Target, peptidyl-prolyl cis-trans isomerase FKBP1A: MGVQVETISSGDGRTFPKRGQTCVVHYTGMLEDGKKFDSSRDRNKPFKFTLGKQEVIRGWEEGVAQMSVGQRAKLIISPDYAYGATGHPGIIPPHATLVFDVELLKLE

Starting nanobody, numbered sequentially along its chain: DVQLQESGGGLVQAGGSLRLSCAASGSLSDFSYVGWWRQAPGKEREFVARISYDGSTKLADSVKGRFTISIDSAENTLALQMNRLKPEDTAVYYCFAYAMLDYWGQGTQVTVSS

Computed backbone of the complex, before any changes:
Amino acid sequence: MGVQVETISSGDGRTFPKRGQTCVVHYTGMLEDGKKFDSSRDRNKPFKFTLGKQEVIRGWEEGVAQMSVGQRAKLIISPDYAYGATGHPGIIPPHATLVFDVELLKLE
Amino acid sequence: DVQLQESGGGLVQAGGSLRLSCAASGSLSDFSYVGWWRQAPGKEREFVARISYDGSTKLADSVKGRFTISIDSAENTLALQMNRLKPEDTAVYYCFAYAMLDYWGQGTQVTVSS
Repeated sequence: MGVQVETISSGDGRTFPKRGQTCVVHYTGMLEDGKKFDSSRDRNKPFKFTLGKQEVIRGWEEGVAQMSVGQRAKLIISPDYAYGATGHPGIIPPHATLVFDVELLKLE
Repeated sequence: DVQLQESGGGLVQAGGSLRLSCAASGSLSDFSYVGWWRQAPGKEREFVARISYDGSTKLADSVKGRFTISIDSAENTLALQMNRLKPEDTAVYYCFAYAMLDYWGQGTQVTVSS
């Protein structure tokens, strides 16, 4: 299934991340039942990654690339685009579909 | 890149203690979780302990009451104090950190003789 992008708040609709650009985001990661497992907002520090460098799970590589600057979206990510059959023991179970609330703050 | 380096492993007699340390090239406070896993010969890697960004801890049942996990902010190191060691604690112990990606150290051998 991969990743589904559901807009929460529109971005500018024009400025999309390109490979090699650094994406600056806030995110909250949740299991399907809504249980939070991680959040940059809780740490009060935006998260940065460079698109195309595989610094994030595949669902983010493909999902954030579809977002324009200023957009906030729900990314619904199948296990094969996330942590797969292994999961992250004690944090993310095997075969977990994940939901990320991601806001693309800016590109650098 | 984040690099993790374990130290403090070695040979110890049953009932003894060891303290493992893990140094990180980046600030440990930037991770959602930091912790320890271990792998005994012929077994899968198993969870030992973790400490979250907010200071909360979780330990595996097999080590509760014997092991303590902590962060030394001034030294930017993660520690695992292991007391009342048993032969079944023999394993390679791996430092681990998580923030979207998994980061693993190369491991340090702990051998507990009977």

All structures and outcomes below are computed predictions, not assay measurements.

## Trial 1: M100L

When M100L was introduced in CDR3, predicted binding held steady, and the starting design remained the reference. Binder Met100 lay in a hydrophobic pocket formed by target Tyr27, Phe47, Val56, Ile57, Trp60 and Phe100. Leucine gave up Tyr27 and Ile57 but kept the rest, while its backbone retained a hydrogen bond to target Tyr83 and added one to Asp38. The pocket apparently accepted either nonpolar side chain.

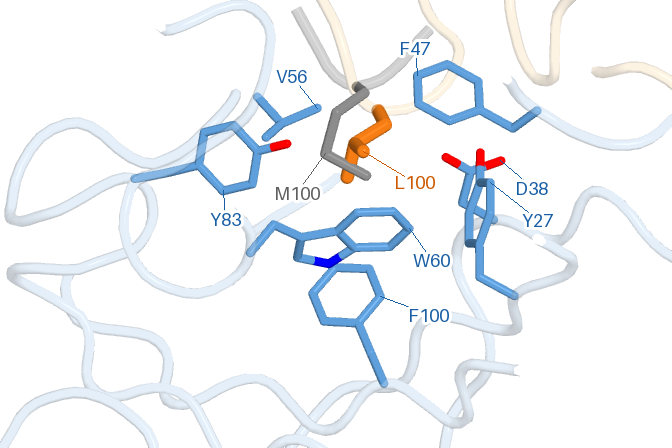
M100L is shown with the old side chain in gray, the new one in orange and target residues, including Phe47, Trp60 and Phe100, in blue. Only one of the repeated predictions is pictured each time, with dashes for its possible hydrogen bonds; a bond that most other predictions lack is treated as absent in the text.

## Trial 2: D102Y

Upon D102Y in CDR3, the complex was predicted to form about as readily as with the reference, and the mutation was not kept. Binder Asp102 had hydrogen-bonded to target His88, whereas tyrosine rested against it. Ring contact may have compensated for the lost polar bond.

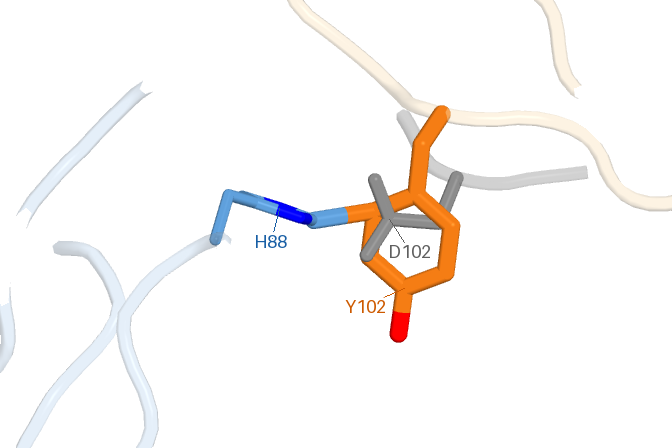
D102Y is shown beside target His88.

## Trial 3: A99E

Carrying A99E in CDR3, the nanobody was predicted to be a far stronger binder and became the reference. Binder Ala99 had only grazed target Phe47. Glutamate lay against target Phe47 and Arg43 and formed a salt bridge with the arginine. Elsewhere, binder Phe47 reached target Gly90 and binder Tyr98 reached Ile91, while binder Met100 left target Val56. Both the charge pairing and the adjusted fit may have contributed in this background.

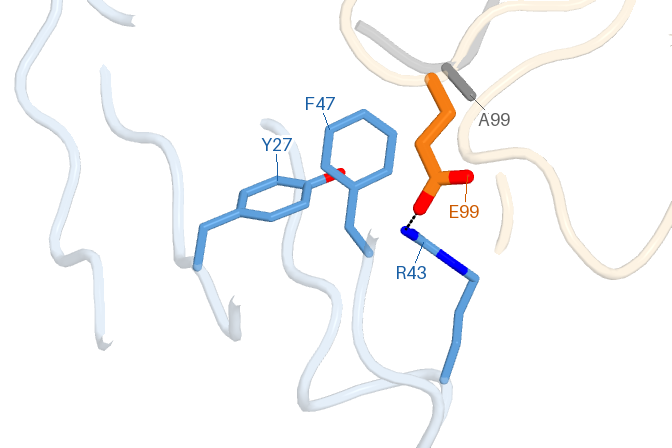
A99E is shown with target Tyr27, Arg43 and Phe47.

## Trial 4: Y33L

Introducing Y33L in CDR1 gave much looser predicted binding, so the reference stood. Binder Tyr33 had contacted target Phe37 and Ile91 and hydrogen-bonded to the Phe37 backbone. Leucine, lacking the ring and hydroxyl, retained only Ile91, and neighbouring binder Ser32 lost its bond to target Arg43. Hydrophobicity alone seemed insufficient here.

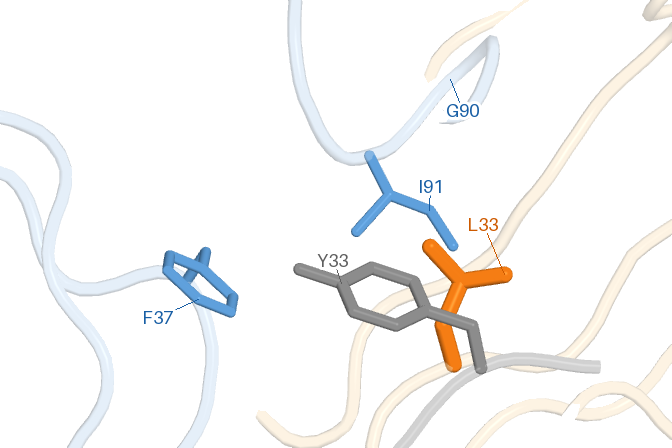
Y33L is shown with target Phe37, Gly90 and Ile91.

## Trial 5: Y98P

Upon Y98P in CDR3, the complex was predicted to form far less readily, and the mutation was dropped. Binder Tyr98 had lain against target Tyr83, His88 and Ile91, with a hydrogen bond to Tyr83. The variant could not be placed reliably on the target. Proline removed the aromatic ring and may also have distorted the loop leading into the pocket.

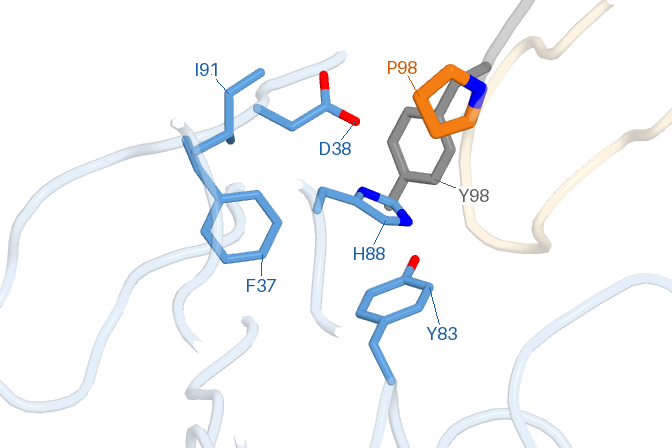
Y98P is shown with target residues including Tyr83, His88 and Ile91.

## Trial 6: Y33E

With Y33E, the nanobody was expected to be a far weaker binder than the reference, which was retained. No dependable bound arrangement emerged, so the new contacts were unknown. A carboxylate was probably a poor substitute for a ring beside the nonpolar side chains of target Phe37 and Ile91.

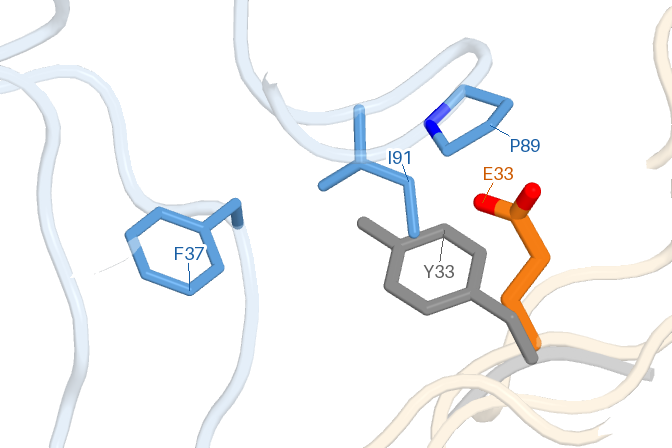
Y33E is shown with target Phe37, Pro89 and Ile91.

## Trial 7: S32R

When S32R was introduced in CDR1, predicted binding loosened sharply, and the mutation was discarded. Binder Ser32 had hydrogen-bonded to target Asp38 and Arg43. The variant's placement was uncertain, but arginine may have been too large for this site and would have brought positive charge near target Arg43.

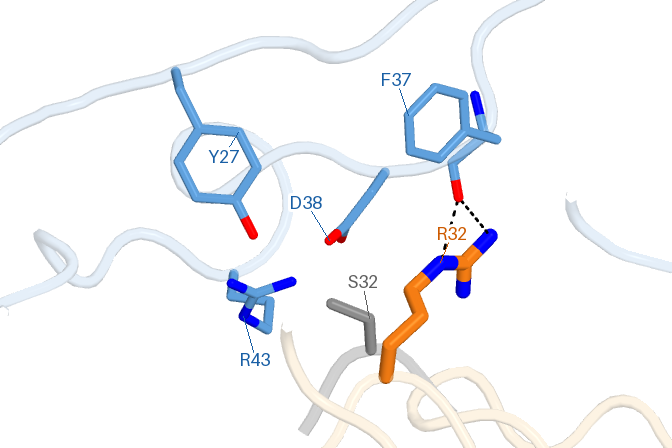
S32R is shown with target Tyr27, Phe37, Asp38 and Arg43.

## Trial 8: Y33W+L101F

Upon Y33W+L101F, the modelled complex formed far less readily, leaving the reference unchanged. Binder Trp33 still met target Phe37 and Ile91 but lacked tyrosine's hydrogen bond to the target backbone. In CDR3, Phe101 kept leucine's contact with target Glu55 and added target Phe47. The missing bond or the extra bulk could have been responsible, and the effects of the two mutations could not be separated.

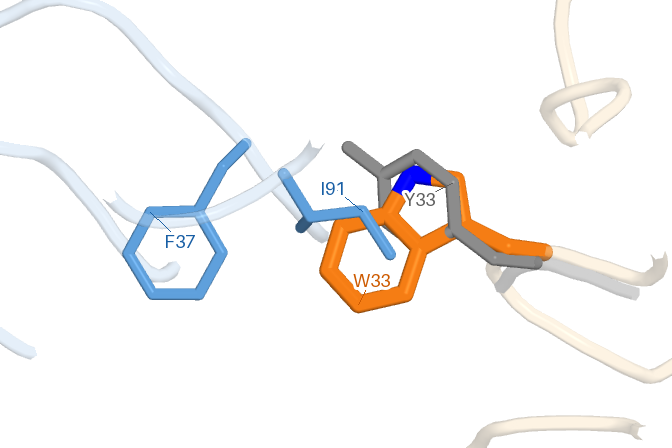
Y33W is shown with target Phe37 and Ile91.

## Trial 9: R50I+Y98M

Carrying R50I+Y98M, the nanobody was predicted to bind far more weakly than the reference, and neither mutation was kept. In CDR2, Ile50 touched target Ile91 but could not make arginine's hydrogen bond to the Gly90 backbone. Binder Met98 stayed against target Tyr83 and His88 but lost Ile91 and the bond to Tyr83. New nonpolar contacts elsewhere in CDR3 apparently did not make up for these losses, though neither mutation was isolated.

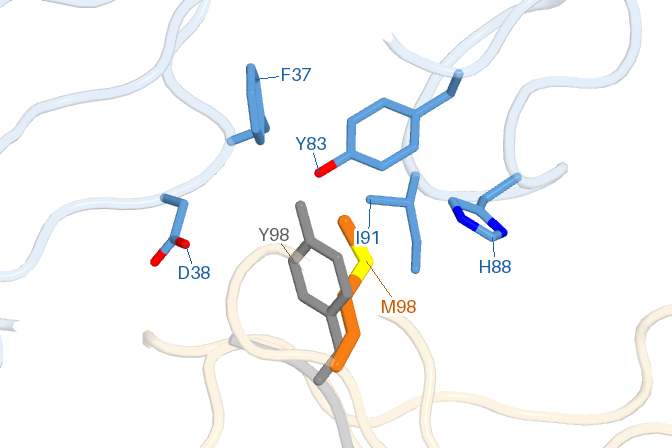
Y98M is shown with target residues including Tyr83, His88 and Ile91.

## Trial 10: Y33G+L101F

Introducing Y33G+L101F gave much looser computed binding, and the reference stood. The structure was too uncertain to assign contacts to either new residue. Glycine removed the side chain that had covered target Phe37 and Ile91, a plausible cause given the other replacements of binder Tyr33. A cost from L101F could not be excluded.

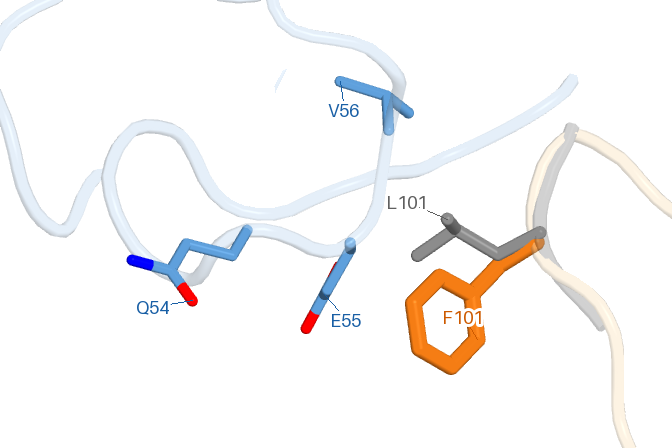
L101F is shown with target Gln54, Glu55 and Val56.

## Trial 11: S32Q

Upon S32Q, the complex was expected to form far less readily, and serine was retained. Binder Gln32 kept the hydrogen bond to target Arg43, touched Asp38 without bonding to it, and bonded to the Ser39 backbone. Farther away, binder Phe47 and Lys58 lost contact with the target loop bearing Pro89 and Gly90. As with arginine, size was a likely problem, since a longer side chain may have nudged the nanobody out of position.

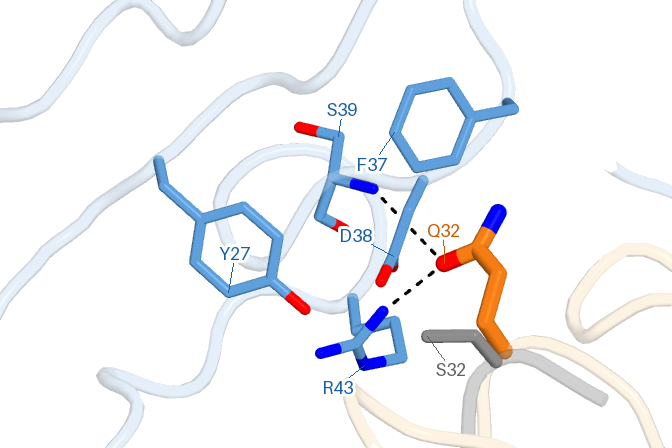
S32Q is shown with target residues including Asp38, Ser39 and Arg43.

## Trial 12: Y53P+L101R

With Y53P+L101R, the nanobody was predicted to be a stronger binder and became the reference. In CDR2, Tyr53 had contacted target Asp42 and Arg43 and hydrogen-bonded to Asp42, whereas proline made no consistent contact. Binder Leu101 had simply rested against target Glu55. Arginine formed a salt bridge with it, lay along target Phe47 and hydrogen-bonded to the Lys48 backbone. Binder Phe96 also gained target His88 and Ile91. The contacts suggested that a positive charge suited this acidic spot, but the gain could be assigned only to the pair.

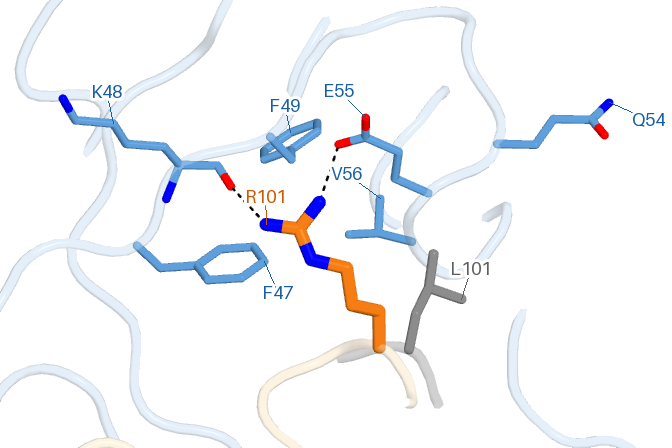
L101R is shown with target residues including Phe47, Lys48 and Glu55.

## Trial 13: S32G

When S32G was introduced, predicted binding tightened, and this design became the reference. Glycine gave up serine's hydrogen bonds to target Asp38 and Arg43 and only brushed those residues. However, binder Pro53 now met target Asp38, and binder Glu99 contacted and hydrogen-bonded to target Tyr27. Removing the side chain probably let nearby residues settle closer, consistent with the poor results for arginine and glutamine.

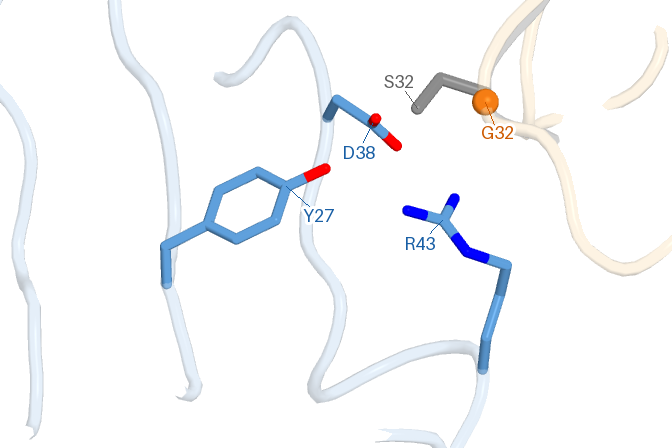
S32G is shown with target Tyr27, Asp38 and Arg43.

## Trial 14: D30N+K58L

Upon D30N+K58L, the modelled complex formed about as readily, and the pair was not carried forward. In CDR1, Asn30 stayed against target Lys45 but lost aspartate's salt bridge. In CDR2, Leu58 settled on target Gly90, which lysine had scarcely reached. Either both changes mattered little or their effects cancelled.

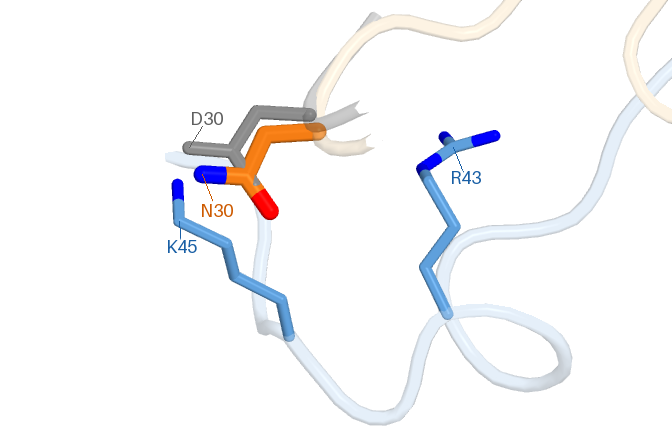
D30N is shown with target Arg43 and Lys45.

## Trial 15: R101K

Carrying R101K, the nanobody was predicted to bind much like the reference, so arginine stayed. Lysine preserved the salt bridge with target Glu55 but lost target Phe47 and the bond to the Lys48 backbone. This suggested that positive charge mattered more here than arginine's additional contacts.

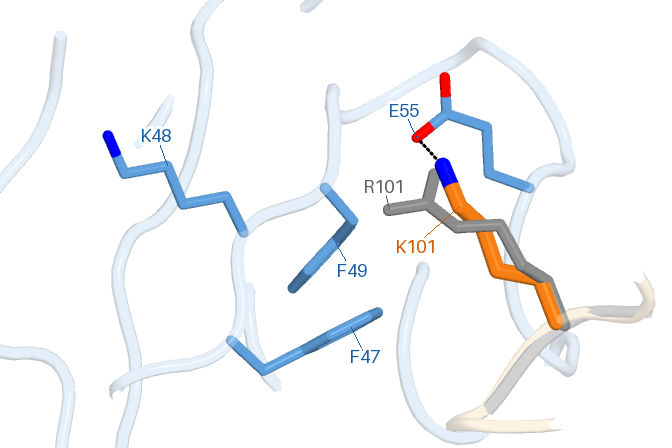
R101K is shown with target Phe47, Lys48, Phe49 and Glu55.

## Trial 16: E99A

Introducing the reversion E99A left predicted binding about level, and the reference kept glutamate. Alanine lost the salt bridge with target Arg43 and the hydrogen bond to Tyr27, but also removed a negative charge close to target Asp38. Relief of that repulsion may have offset the losses. The contrast with trial 3 suggested that glutamate's value depended on its surroundings, which had since changed at binder positions 32, 53 and 101.

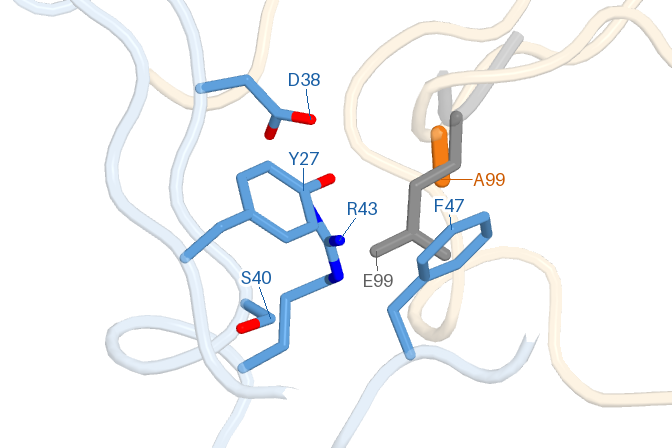
E99A is shown with target residues including Tyr27, Asp38 and Arg43.

## Trial 17: P53H

Upon P53H, the complex was predicted to form about as readily, and proline was retained. Histidine touched target Arg43 in place of Asp38, while binder Met100 gained target Ile57 and binder Phe96 lost Ile91. This CDR2 position appeared tolerant of quite different side chains.

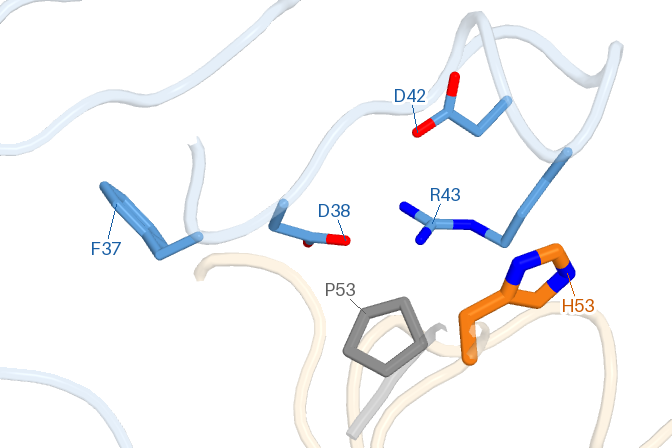
P53H is shown with target Phe37, Asp38, Asp42 and Arg43.

## Trial 18: Y98S

With Y98S, the nanobody was expected to be a weaker binder than the reference, and the mutation was dropped. Serine lost target Tyr83 and made only glancing contact with His88 and Ile91. Its hydroxyl apparently could not replace tyrosine's without the reach and surface of the ring.

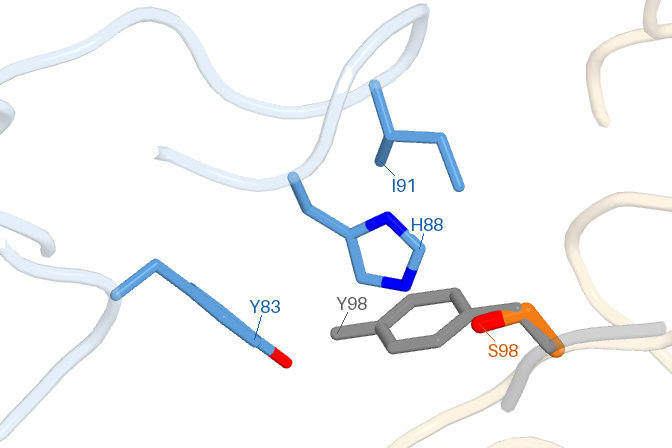
Y98S is shown with target Tyr83, His88 and Ile91.

## Final design and target preferences

The best design was the reference from trial 13, which carried S32G+Y53P+A99E+L101R. It had a confidently modelled interface and was predicted to bind far better than the starting nanobody.

Final sequence: DVQLQESGGGLVQAGGSLRLSCAASGSLSDFGYVGWWRQAPGKEREFVARISPDGSTKLADSVKGRFTISIDSAENTLALQMNRLKPEDTAVYYCFAYEMRDYWGQGTQVTVSS

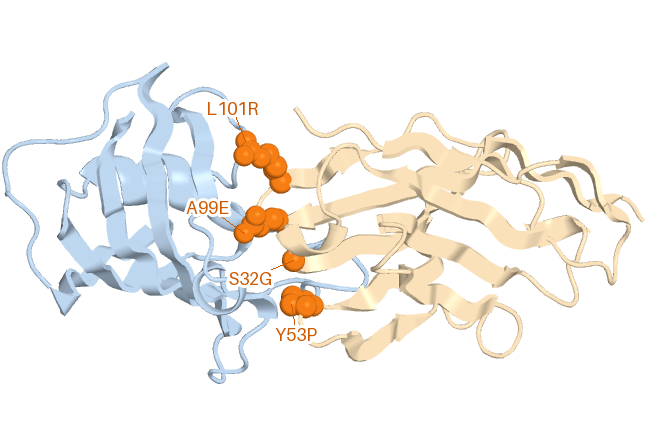
The whole final complex is shown with the target in pale blue, the binder in pale orange and the side chains that differ from the start as orange spheres.

The predictions favored tyrosine at binder positions 33 and 98, each combining ring contacts with a hydrogen bond. Tyr33 faced target Phe37 and Ile91, and Tyr98 faced target Tyr83, His88 and Ile91. Binder position 100 filled the hydrophobic pocket around target Trp60, where methionine and leucine served about equally. Glycine was favored at binder position 32, beside target Asp38 and Arg43.

Charge matching was also favored, with qualifications. Arginine and lysine at binder position 101 both paired with target Glu55, although the gain from arginine was seen only together with Y53P. Binder Glu99, opposite target Arg43, helped greatly at first but was dispensable in the final background. Binder positions 30, 53, 58 and 102 tolerated the mutations tried. The predictions argued against long side chains at position 32 and against replacing either tyrosine, even where the substitute kept some of the same contacts.